Designing an antibody Fv against Immunity protein 50

This site on Immunity protein 50, from Gammaproteobacteria, posed a problem of mixed chemistry. Many aspartates and glutamates lay among aromatic rings and a few arginines, and a binder covering such a surface has to compensate charged groups for the water they lose. Every structure and binding outcome described here came from prediction, and none was measured.

Target: MNWREMDLFRGIDLNDSFVLGWHSEDDRLVFDLEMSIWPESEYYHAPKEREYTCYRRGTLIFEGFKSVKGLLPMAEARSSNDASGEADYGNIDTLVIRPGSAQIIGDFGSVEIAGGTCALSIST

Starting Fv: VH: QVQLVQSGAEVKKPGASVKVSCKAFGYTFTVPIMHWVRQAPGQGLEWVGWIRPDSGRTRYAQKFQGRVTMTRDTSISTAYMELSRLRSDDTAVYYCARFPRSPYKDYFDYWGQGTMVTVSS VL: DIQMTQSPSSVSASVGDRVTIACQASQSLLDYLNWYQQRPGKAPQLLIYKASTLQSGVPSRFSGSGSGTDFTLTINSLQPEDFATYYCQQAYTSRKTFGGGTKLEIK

A model of the two together, with the target as the first chain:
């Protein structure tokens, strides 16, 4: 199931969302995001004066998995800076959930996750 | 009416850099995404990258990573693409193209006239 | 990056012919696939978006179909103004890659 088809991402445009970092521990992998939020989301609010749309910080969390393959260390991944000097690691290019696995692809790597679940936490 | 007006043709030697400009008219420059697409003579379209004009965040095609830099000046509604360490196979027409920042409009709606960059020894 | 393969690279046809152009992606795009027409010396113009939706002002003889990895552009009664190059372009990721193009020439 592609992220566009998932209720979890209702009103969230990952093509306009940026990866700010990631970390992993045991059976938990966390991606820090700046998320592009649209009116269909329960997290939507009117854009601030300097924003084109609603942007919210949050995390995409994979946990309870048996294995993770293809993730780069942050030190090896390509980053960019915005006009204010804030760093990012690009967009999530692919996010697909299958029975018993997940695939997530971007500048952080071509990542295959066996088992577990996916959750989203958005800052208020 | 929306219009994208690009800088004029450039002739460069291998190893040099080129900076192409794209000035936007008729819309709020910071809202849509600005993309760059090139076309070598007799060849197809090749996506180079994009810039989010409000933040300056960029994404580049893998092939150009490390050689291309996209910038903008919001005070004059102008986007820039700079390509360094030029080689003869960088000879192409370089287009700027507007992409609405909307989950409902996923296409290039307006294009600049193109800028011919010729790289020859 | 998503690889986009167009076929054929060129086709010769007569006015009134039915022409079909194929586009194949290296992974599923769902229906996030666009078609552009480029006349010689001009910038490309949008024909079809979301695989099958005609852009305003595009003649009904153009149609698009497909989803996933396999897409088709069809011209049902070729007109003189249709001699151009046609490109598919994926809008599935933030990196908007194009197919290699199909040149349509008059026979």
């Amino acid at each position: 199931m592609n992220w566009r088809e998932m209720d979890l991402f209702r009103g969230i445009d990952l093509n306009d969302s940026f990866v700010l970092g990631w970390h992993s521990e045991d059976d938990r992998l966390v991606f820090d995001l700046e998320m592009s939020i649209w009116p269909e989301s329960e997290y939507y609010h009117a854009p601030k004066e300097r924003e084109y749309t609603c942007y919210r910080r949050g995390t995409l969390i994979f946990e309870g998995f048996k294995s993770v393959k293809g993730l780069l260390p942050m030190a090896e991944a390509r980053s960019s800076n915005d006009a204010s000097g804030e760093a990012d690691y690009g967009n999530i290019d692919t996010l697909v959930i299958r029975p018993g696995s997940a695939q997530i692809i971007g500048d952080f790597g071509s990542v295959e996750i066996a088992g577990g679940t996916c959750a989203l936490s958005i800052s208020t | 009416q929306v219009q994208l007006v690009q800088s004029g043709a450039e002739v460069k030697k291998p190893g040099a850099s080129v900076k192409v400009s794209c000035k936007a008219f008729g819309y709020t420059f910071t809202v849509p995404i600005m993309h760059w697409v090139r076309q070598a003579p007799g060849q197809g379209l090749e996506w180079v990258g994009w810039i989010r004009p409000d933040s300056g965040r960029t994404r580049y095609a893998q092939k150009f990573q490390g050689r291309v830099t996209m910038t903008r000046d919001t005070s004059i509604s102008t986007a820039y693409m700079e390509l360094s360490r030029l080689r003869s196979d960088d000879t192409a027409v370089y287009y700027c193209a507007r992409f609405p920042r909307s989950p409902y409009k996923d296409y290039f709606d307006y294009w600049g006239q193109g800028t011919m960059v010729t790289v020859s020894s | 990056d998503i690889q986009m393969t167009q076929s054929p690279s060129s086709v010769s046809a007569s006015v009134g012919d039915r022409v079909t152009i194929a586009c194949q992606a290296s992974q599923s795009l769902l229906d996030y696939l666009n078609w552009y027409q480029q006349r010689p010396g001009k910038a490309p113009q949008l024909l079809i978006y979301k695989a099958s939706t005609l852009q305003s002002g595009v003649p009904s003889r153009f149609s698009g179909s497909g989803s996933g990895t396999d897409f088709t552009l069809t011209i049902n009664s070729l007109q003189p103004e249709d001699f151009a190059t046609y490109y598919c372009q994926q809008a599935y990721t933030s990196r908007k890659t194009f197919g290699g193009g199909t040149k349509l020439e008059i026979k």

Binder residues carry H: for the heavy chain or L: for the light chain, and unprefixed residues belong to the target. Numbering is sequential along each chain.

In the starting model, H:R52, H:R57 and H:R59 of CDR-H2 formed salt bridges with target carboxylates, while H:W50 rested on F18. CDR-H3 met D16, W38 and Y52, and the light chain reached N2, R4, N91 and D107. Each variant was built on and compared with the reference, the best design up to that point.

Predicted affinity for the H:R52A + H:R57N variant fell sharply. In the reference, H:R52 had paired with D16 and E34, H:R57 with E34, D82 and D88, and both had leaned on F18. The variant could not be placed reliably, so its contacts were unknown. Removing two positive charges from an acidic patch was a plausible cause, though their shares could not be separated.

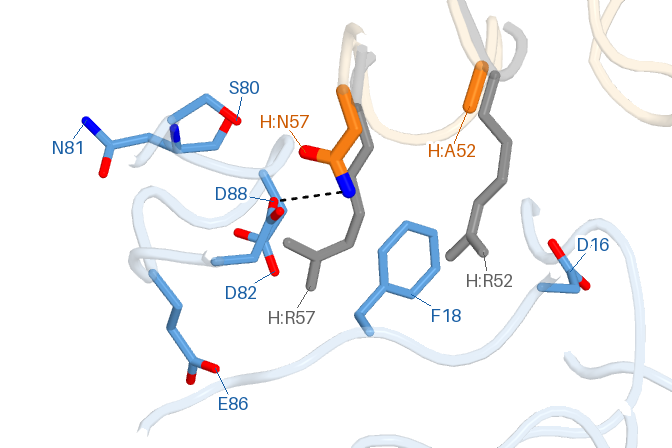
H:R52A + H:R57N near D16, F18, D82 and D88, with old side chains in gray, new ones in orange and target residues in blue. Here and below, any dashes link polar atoms that lie close in one sampled model; a bond that most other predictions lack is treated as absent in the text.

The computed binding call for H:G56N + H:R59K was a large loss. H:G56 had grazed N81, D82 and A83, and asparagine found no lasting partner. H:R59 had touched G90, hydrogen-bonded to N91 and bridged D93 and D107, whereas lysine kept only the D93 salt bridge. H:R52 also lost E34. Lysine may have been unable to span the partners of a broad guanidinium group, but replacing a flexible glycine could also have strained the loop.

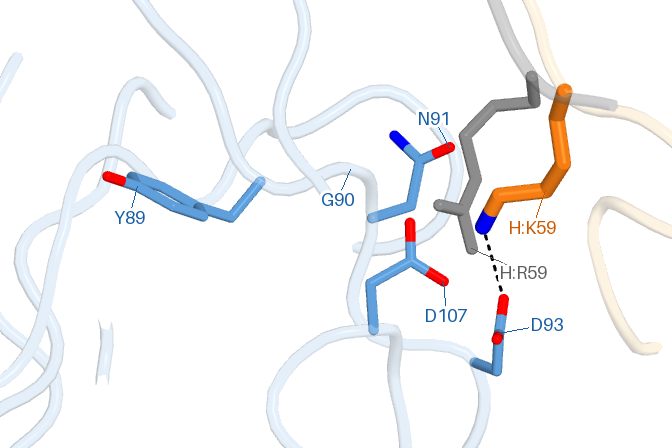
H:R59K with G90, N91, D93 and D107.

As for L:Q27H, the binder was predicted to bind about as well as before. This CDR-L1 glutamine had only brushed T94, and histidine made no persistent contact, which suggested a peripheral position. The starting design remained the reference.

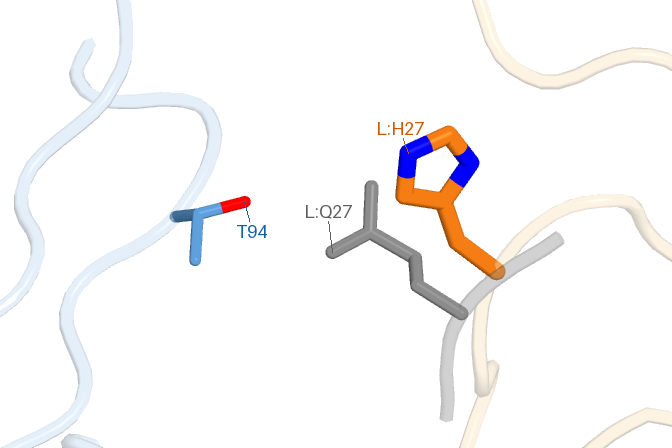
L:Q27H beside T94.

With H:P100V + L:A91D, the modelled interface was likely better than that of the reference. Position H:100 in CDR-H3 had no stable target contact with either residue, and L:91 in CDR-L3 only skimmed R4 and N15 before and after. Elsewhere, H:V31 gained contact with R50 and H:D54 packed against and hydrogen-bonded to Y55, while L:Y92 lost a backbone hydrogen bond to N15. The benefit may have come indirectly through loop shape, and neither mutation could be credited alone. Both were carried forward.

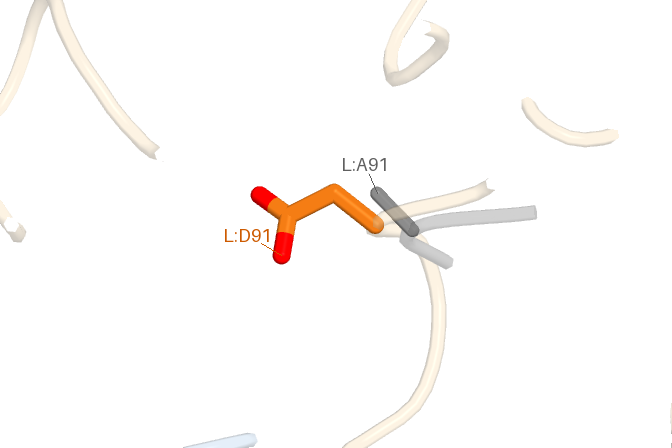
L:A91D, with no target residue near enough to draw.

Next came L:R95Y, which hurt predicted binding. This CDR-L3 arginine had formed a salt bridge with D107, despite lying near the positive R78. Tyrosine lay against D93 instead, and H:R59 also lost its bridge to D107. Depriving that carboxylate of both partners probably outweighed any relief from repulsion.

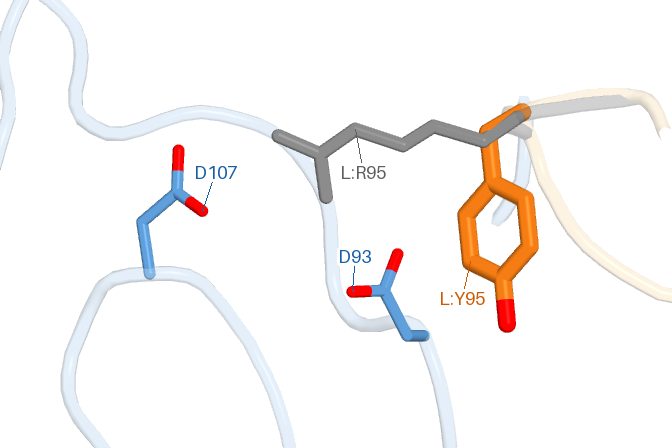
L:R95Y with D93 and D107.

Predicted affinity for the H:V31I variant stayed about the same. The CDR-H1 valine had rested against R50, and isoleucine rested against Y52. The extra carbon apparently traded one packing contact for another of similar worth, and the reference kept valine.

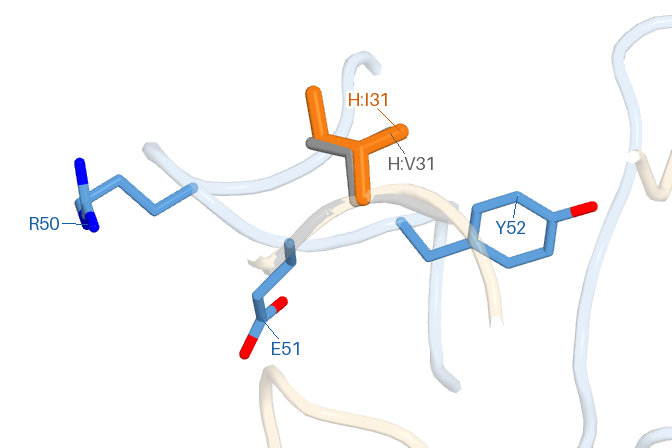
H:V31I beside R50, E51 and Y52.

The computed call for H:V31I + L:Y92F was essentially no change. Isoleucine this time only grazed R50, E51 and Y52. In CDR-L3, phenylalanine gave up the tyrosine's hydrogen bond and packing with N2, but retained both the packing and the backbone hydrogen bond with R4. The hydroxyl therefore seemed dispensable. Neither mutation was kept.

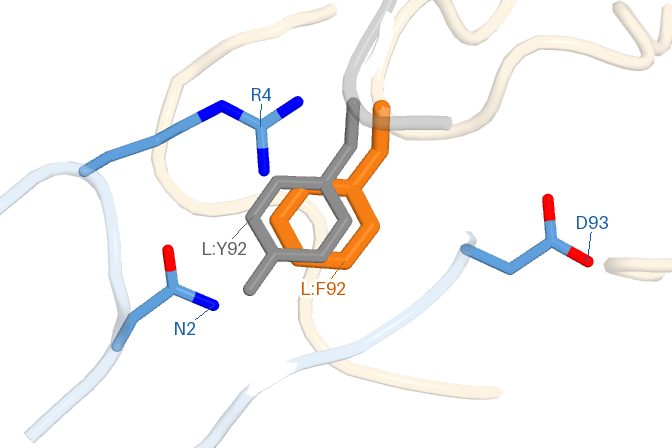
L:Y92F with N2, R4 and D93.

As for H:V31F + H:R57L, the binder ended up with far weaker predicted binding. H:R57 had formed salt bridges with E34, D82, E86 and D88. Leucine could form none and, in a shifted pose, lay against S79, S80 and D88. The new phenylalanine met E51, Y52 and Y55, while H:W50 lost F18 and H:T30 lost R50. Removing the charge from the acidic cluster was a likely cause, although the bulky ring may also have moved the binder.

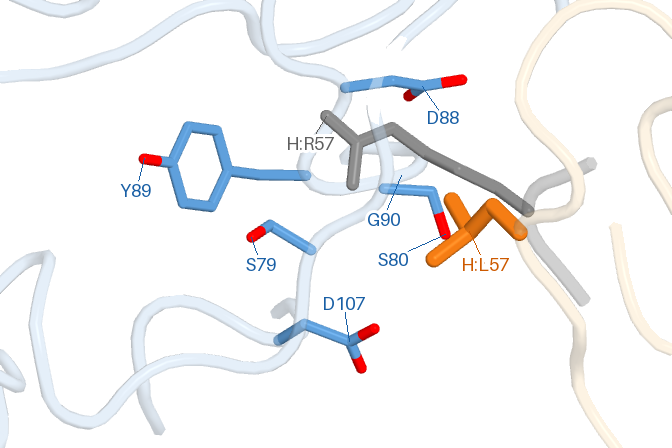
H:R57L near S79, S80 and D88, with the old binder superimposed on the new pose.

With L:Y32W, the modelled interface was likely on a par with that of the reference. Tyrosine and tryptophan at this CDR-L1 position both lay against R4. Either ring can offer a flat face to an arginine, and the larger one brought no evident advantage.

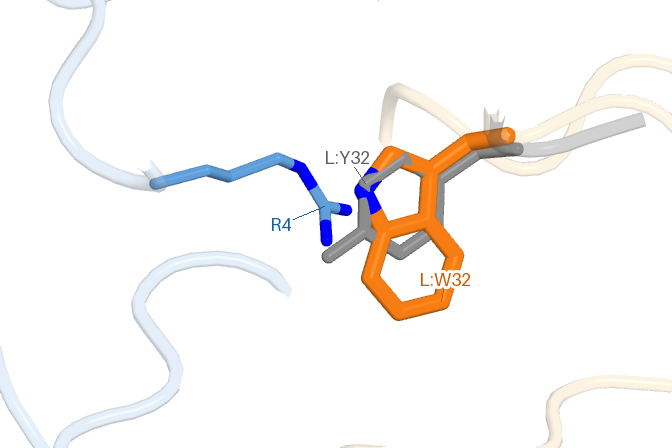
L:Y32W beside R4.

The mutation H:R101E hurt predicted binding. In the reference, this CDR-H3 arginine had formed salt bridges with D13 and D16 and packed against W38 and Y52. Glutamate still touched Y52 and hydrogen-bonded to it, but placed a negative charge beside the two aspartates. Repulsion there probably outweighed the new hydrogen bonds.

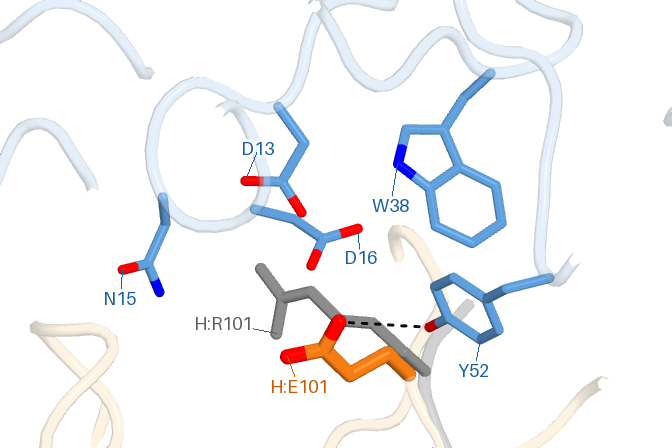
H:R101E with D13, D16, W38 and Y52.

Predicted affinity for the H:T28V + H:R57Q variant dropped steeply. Position H:28 in CDR-H1 only brushed R50 with either residue. Glutamine at H:57 preserved the packing against F18 and D82 but none of the salt bridges, suggesting that packing could not substitute for charge. H:R57 was never mutated alone, yet three different replacements had now each accompanied a large predicted loss.

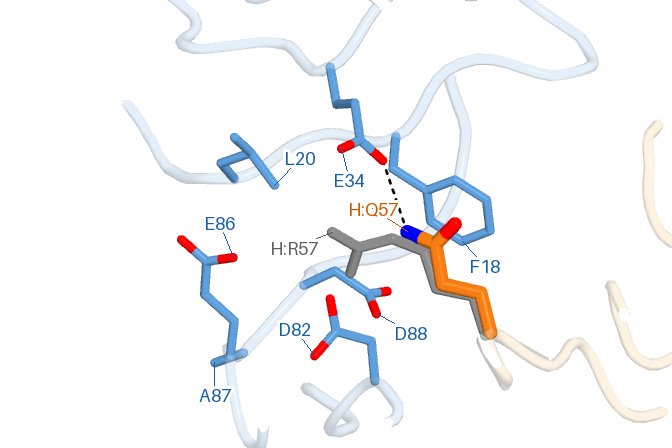
H:R57Q with F18, E34, D82, E86 and D88.

The computed call for L:Y32N was no appreciable change. Tyrosine had packed against R4, whereas the shorter asparagine hardly reached it. Taken with the tryptophan variant, this implied that a ring here contributed little. A contact visible in a model need not be one that the interface depends on.

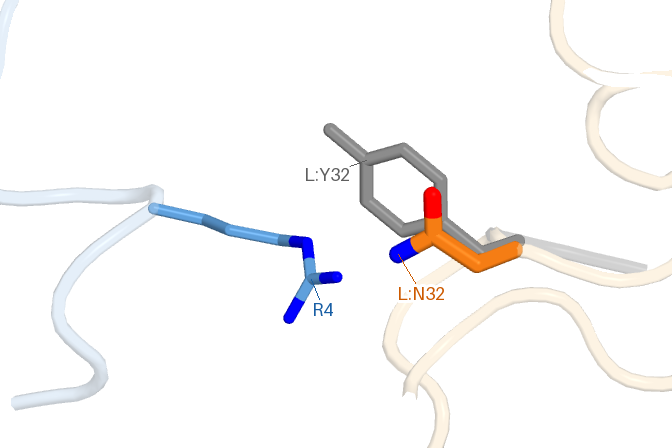
L:Y32N beside R4.

As for H:R52K, the binder was expected to bind about as well as before. In this reference, the arginine hydrogen-bonded to the backbone of D16 and lay against F18, Y52 and Y55. Lysine kept all of these except Y55, and added packing with D16 and a hydrogen bond to S36. Either long, positive donor seemed adequate, and arginine stayed.

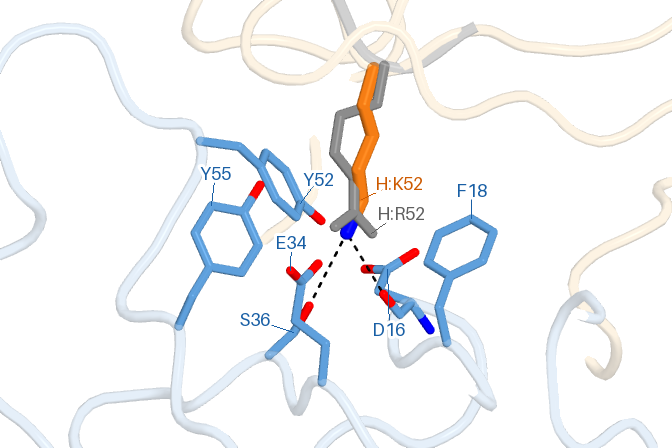
H:R52K with D16, F18, S36, Y52 and Y55.

With H:P32Y, the modelled interface was likely better than that of the reference. The CDR-H1 proline had made no lasting target contact, and tyrosine only grazed Y52, so the contacts did not explain the gain. An altered loop conformation was one possibility. H:P32Y joined H:P100V + L:A91D in the reference.

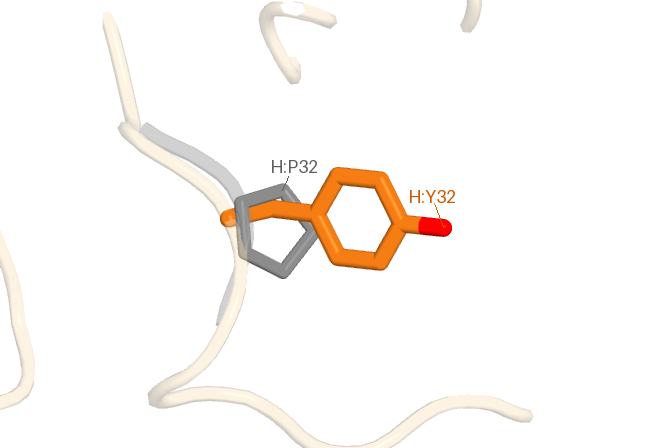
H:P32Y, with no target residue near enough to draw.

Next came L:Y92R, which badly hurt predicted binding. Tyrosine had hydrogen-bonded to N2 and packed against R4. Arginine retained only the backbone hydrogen bond to R4 and brought its own positive charge close to that residue. Repulsion was the likely cause, since this corner of an otherwise acidic site was locally positive.

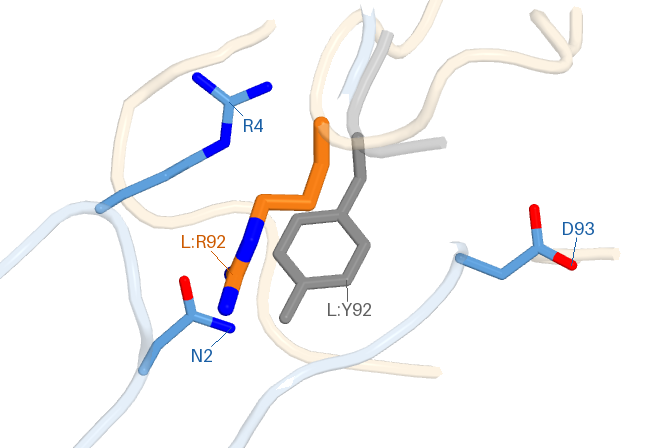
L:Y92R with N2, R4 and D93.

Predicted affinity for the L:Y92S variant held about level. Serine also lost the N2 hydrogen bond and the R4 packing, while its backbone bonded to both R4 and N15. Tolerance of so small a residue supported the inference that arginine had suffered from its charge more than from the missing ring. The reference kept tyrosine.

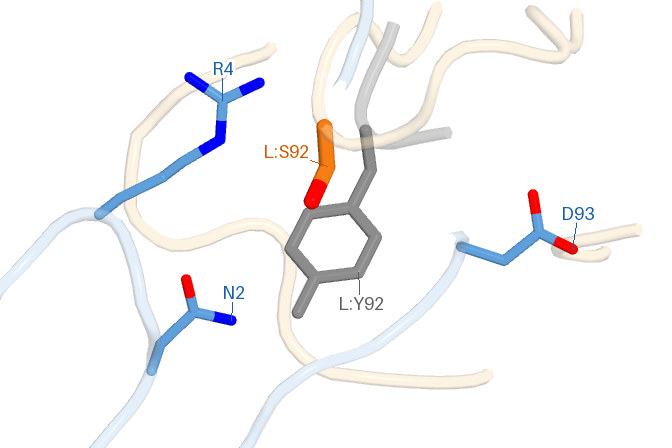
L:Y92S with N2, R4 and D93.

The computed call for H:F99D was a gain. Neither residue at this CDR-H3 position held a target contact. Nearby, H:R101 exchanged its salt bridges with D13 and D16 for hydrogen bonds to the backbone of E51 and Y52, and H:R52 gained packing with D16. The aspartate may have reoriented the loop, but the contacts did not show why the exchange was favorable. The mutation was carried forward.

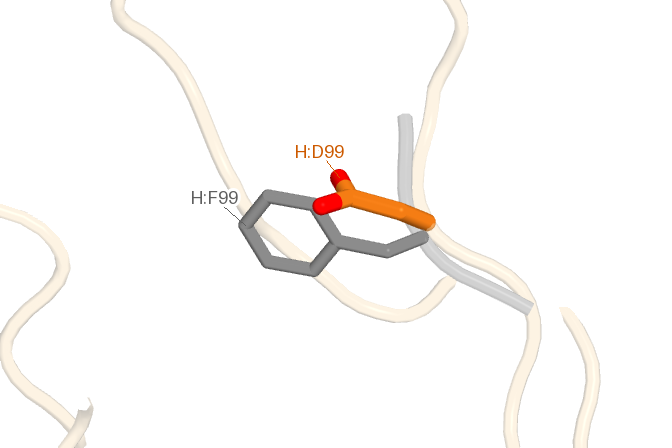
H:F99D, with no target residue near enough to draw.

The best design overall was H:P32Y + H:F99D + H:P100V + L:A91D. It was predicted to bind far better than the start, and its interface was modelled with confidence.

Final Fv: VH: QVQLVQSGAEVKKPGASVKVSCKAFGYTFTVYIMHWVRQAPGQGLEWVGWIRPDSGRTRYAQKFQGRVTMTRDTSISTAYMELSRLRSDDTAVYYCARDVRSPYKDYFDYWGQGTMVTVSS VL: DIQMTQSPSSVSASVGDRVTIACQASQSLLDYLNWYQQRPGKAPQLLIYKASTLQSGVPSRFSGSGSGTDFTLTINSLQPEDFATYYCQQDYTSRKTFGGGTKLEIK

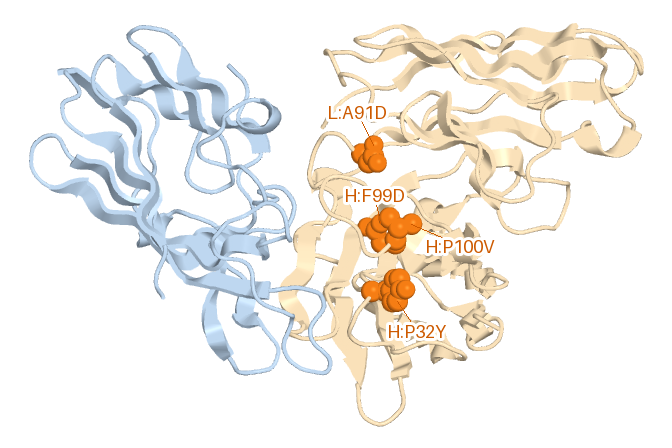
The whole final complex, with the target in pale blue, the binder in pale orange and side chains that differ from the start as orange spheres.

The predictions favored a binder that met the target's acidic clusters with positive side chains: arginine at H:57 for E34, D82, E86 and D88, and arginines at H:59 and L:95 for D93 and D107. The evidence for H:57 and H:59 came from paired mutations and was correspondingly less direct. Position H:52 accepted arginine or lysine beside D16. Around these charges, the final model placed H:W50 on F18, H:P103 on W38 and H:Y104 against W3, I12 and D13, though none of those positions was varied.

The predicted gains came from positions with little direct contact, favoring tyrosine at H:32, aspartate at H:99, and valine at H:100 together with aspartate at L:91. Positions L:27 and L:32 tolerated the replacements tried, H:31 took valine or isoleucine, and L:92 accepted neutral residues both large and small. The changes to avoid, according to the predictions, were removing the charge at H:57 or L:95 and setting like charges together, as with an acid at H:101 near D13 and D16 or an arginine at L:92 near R4.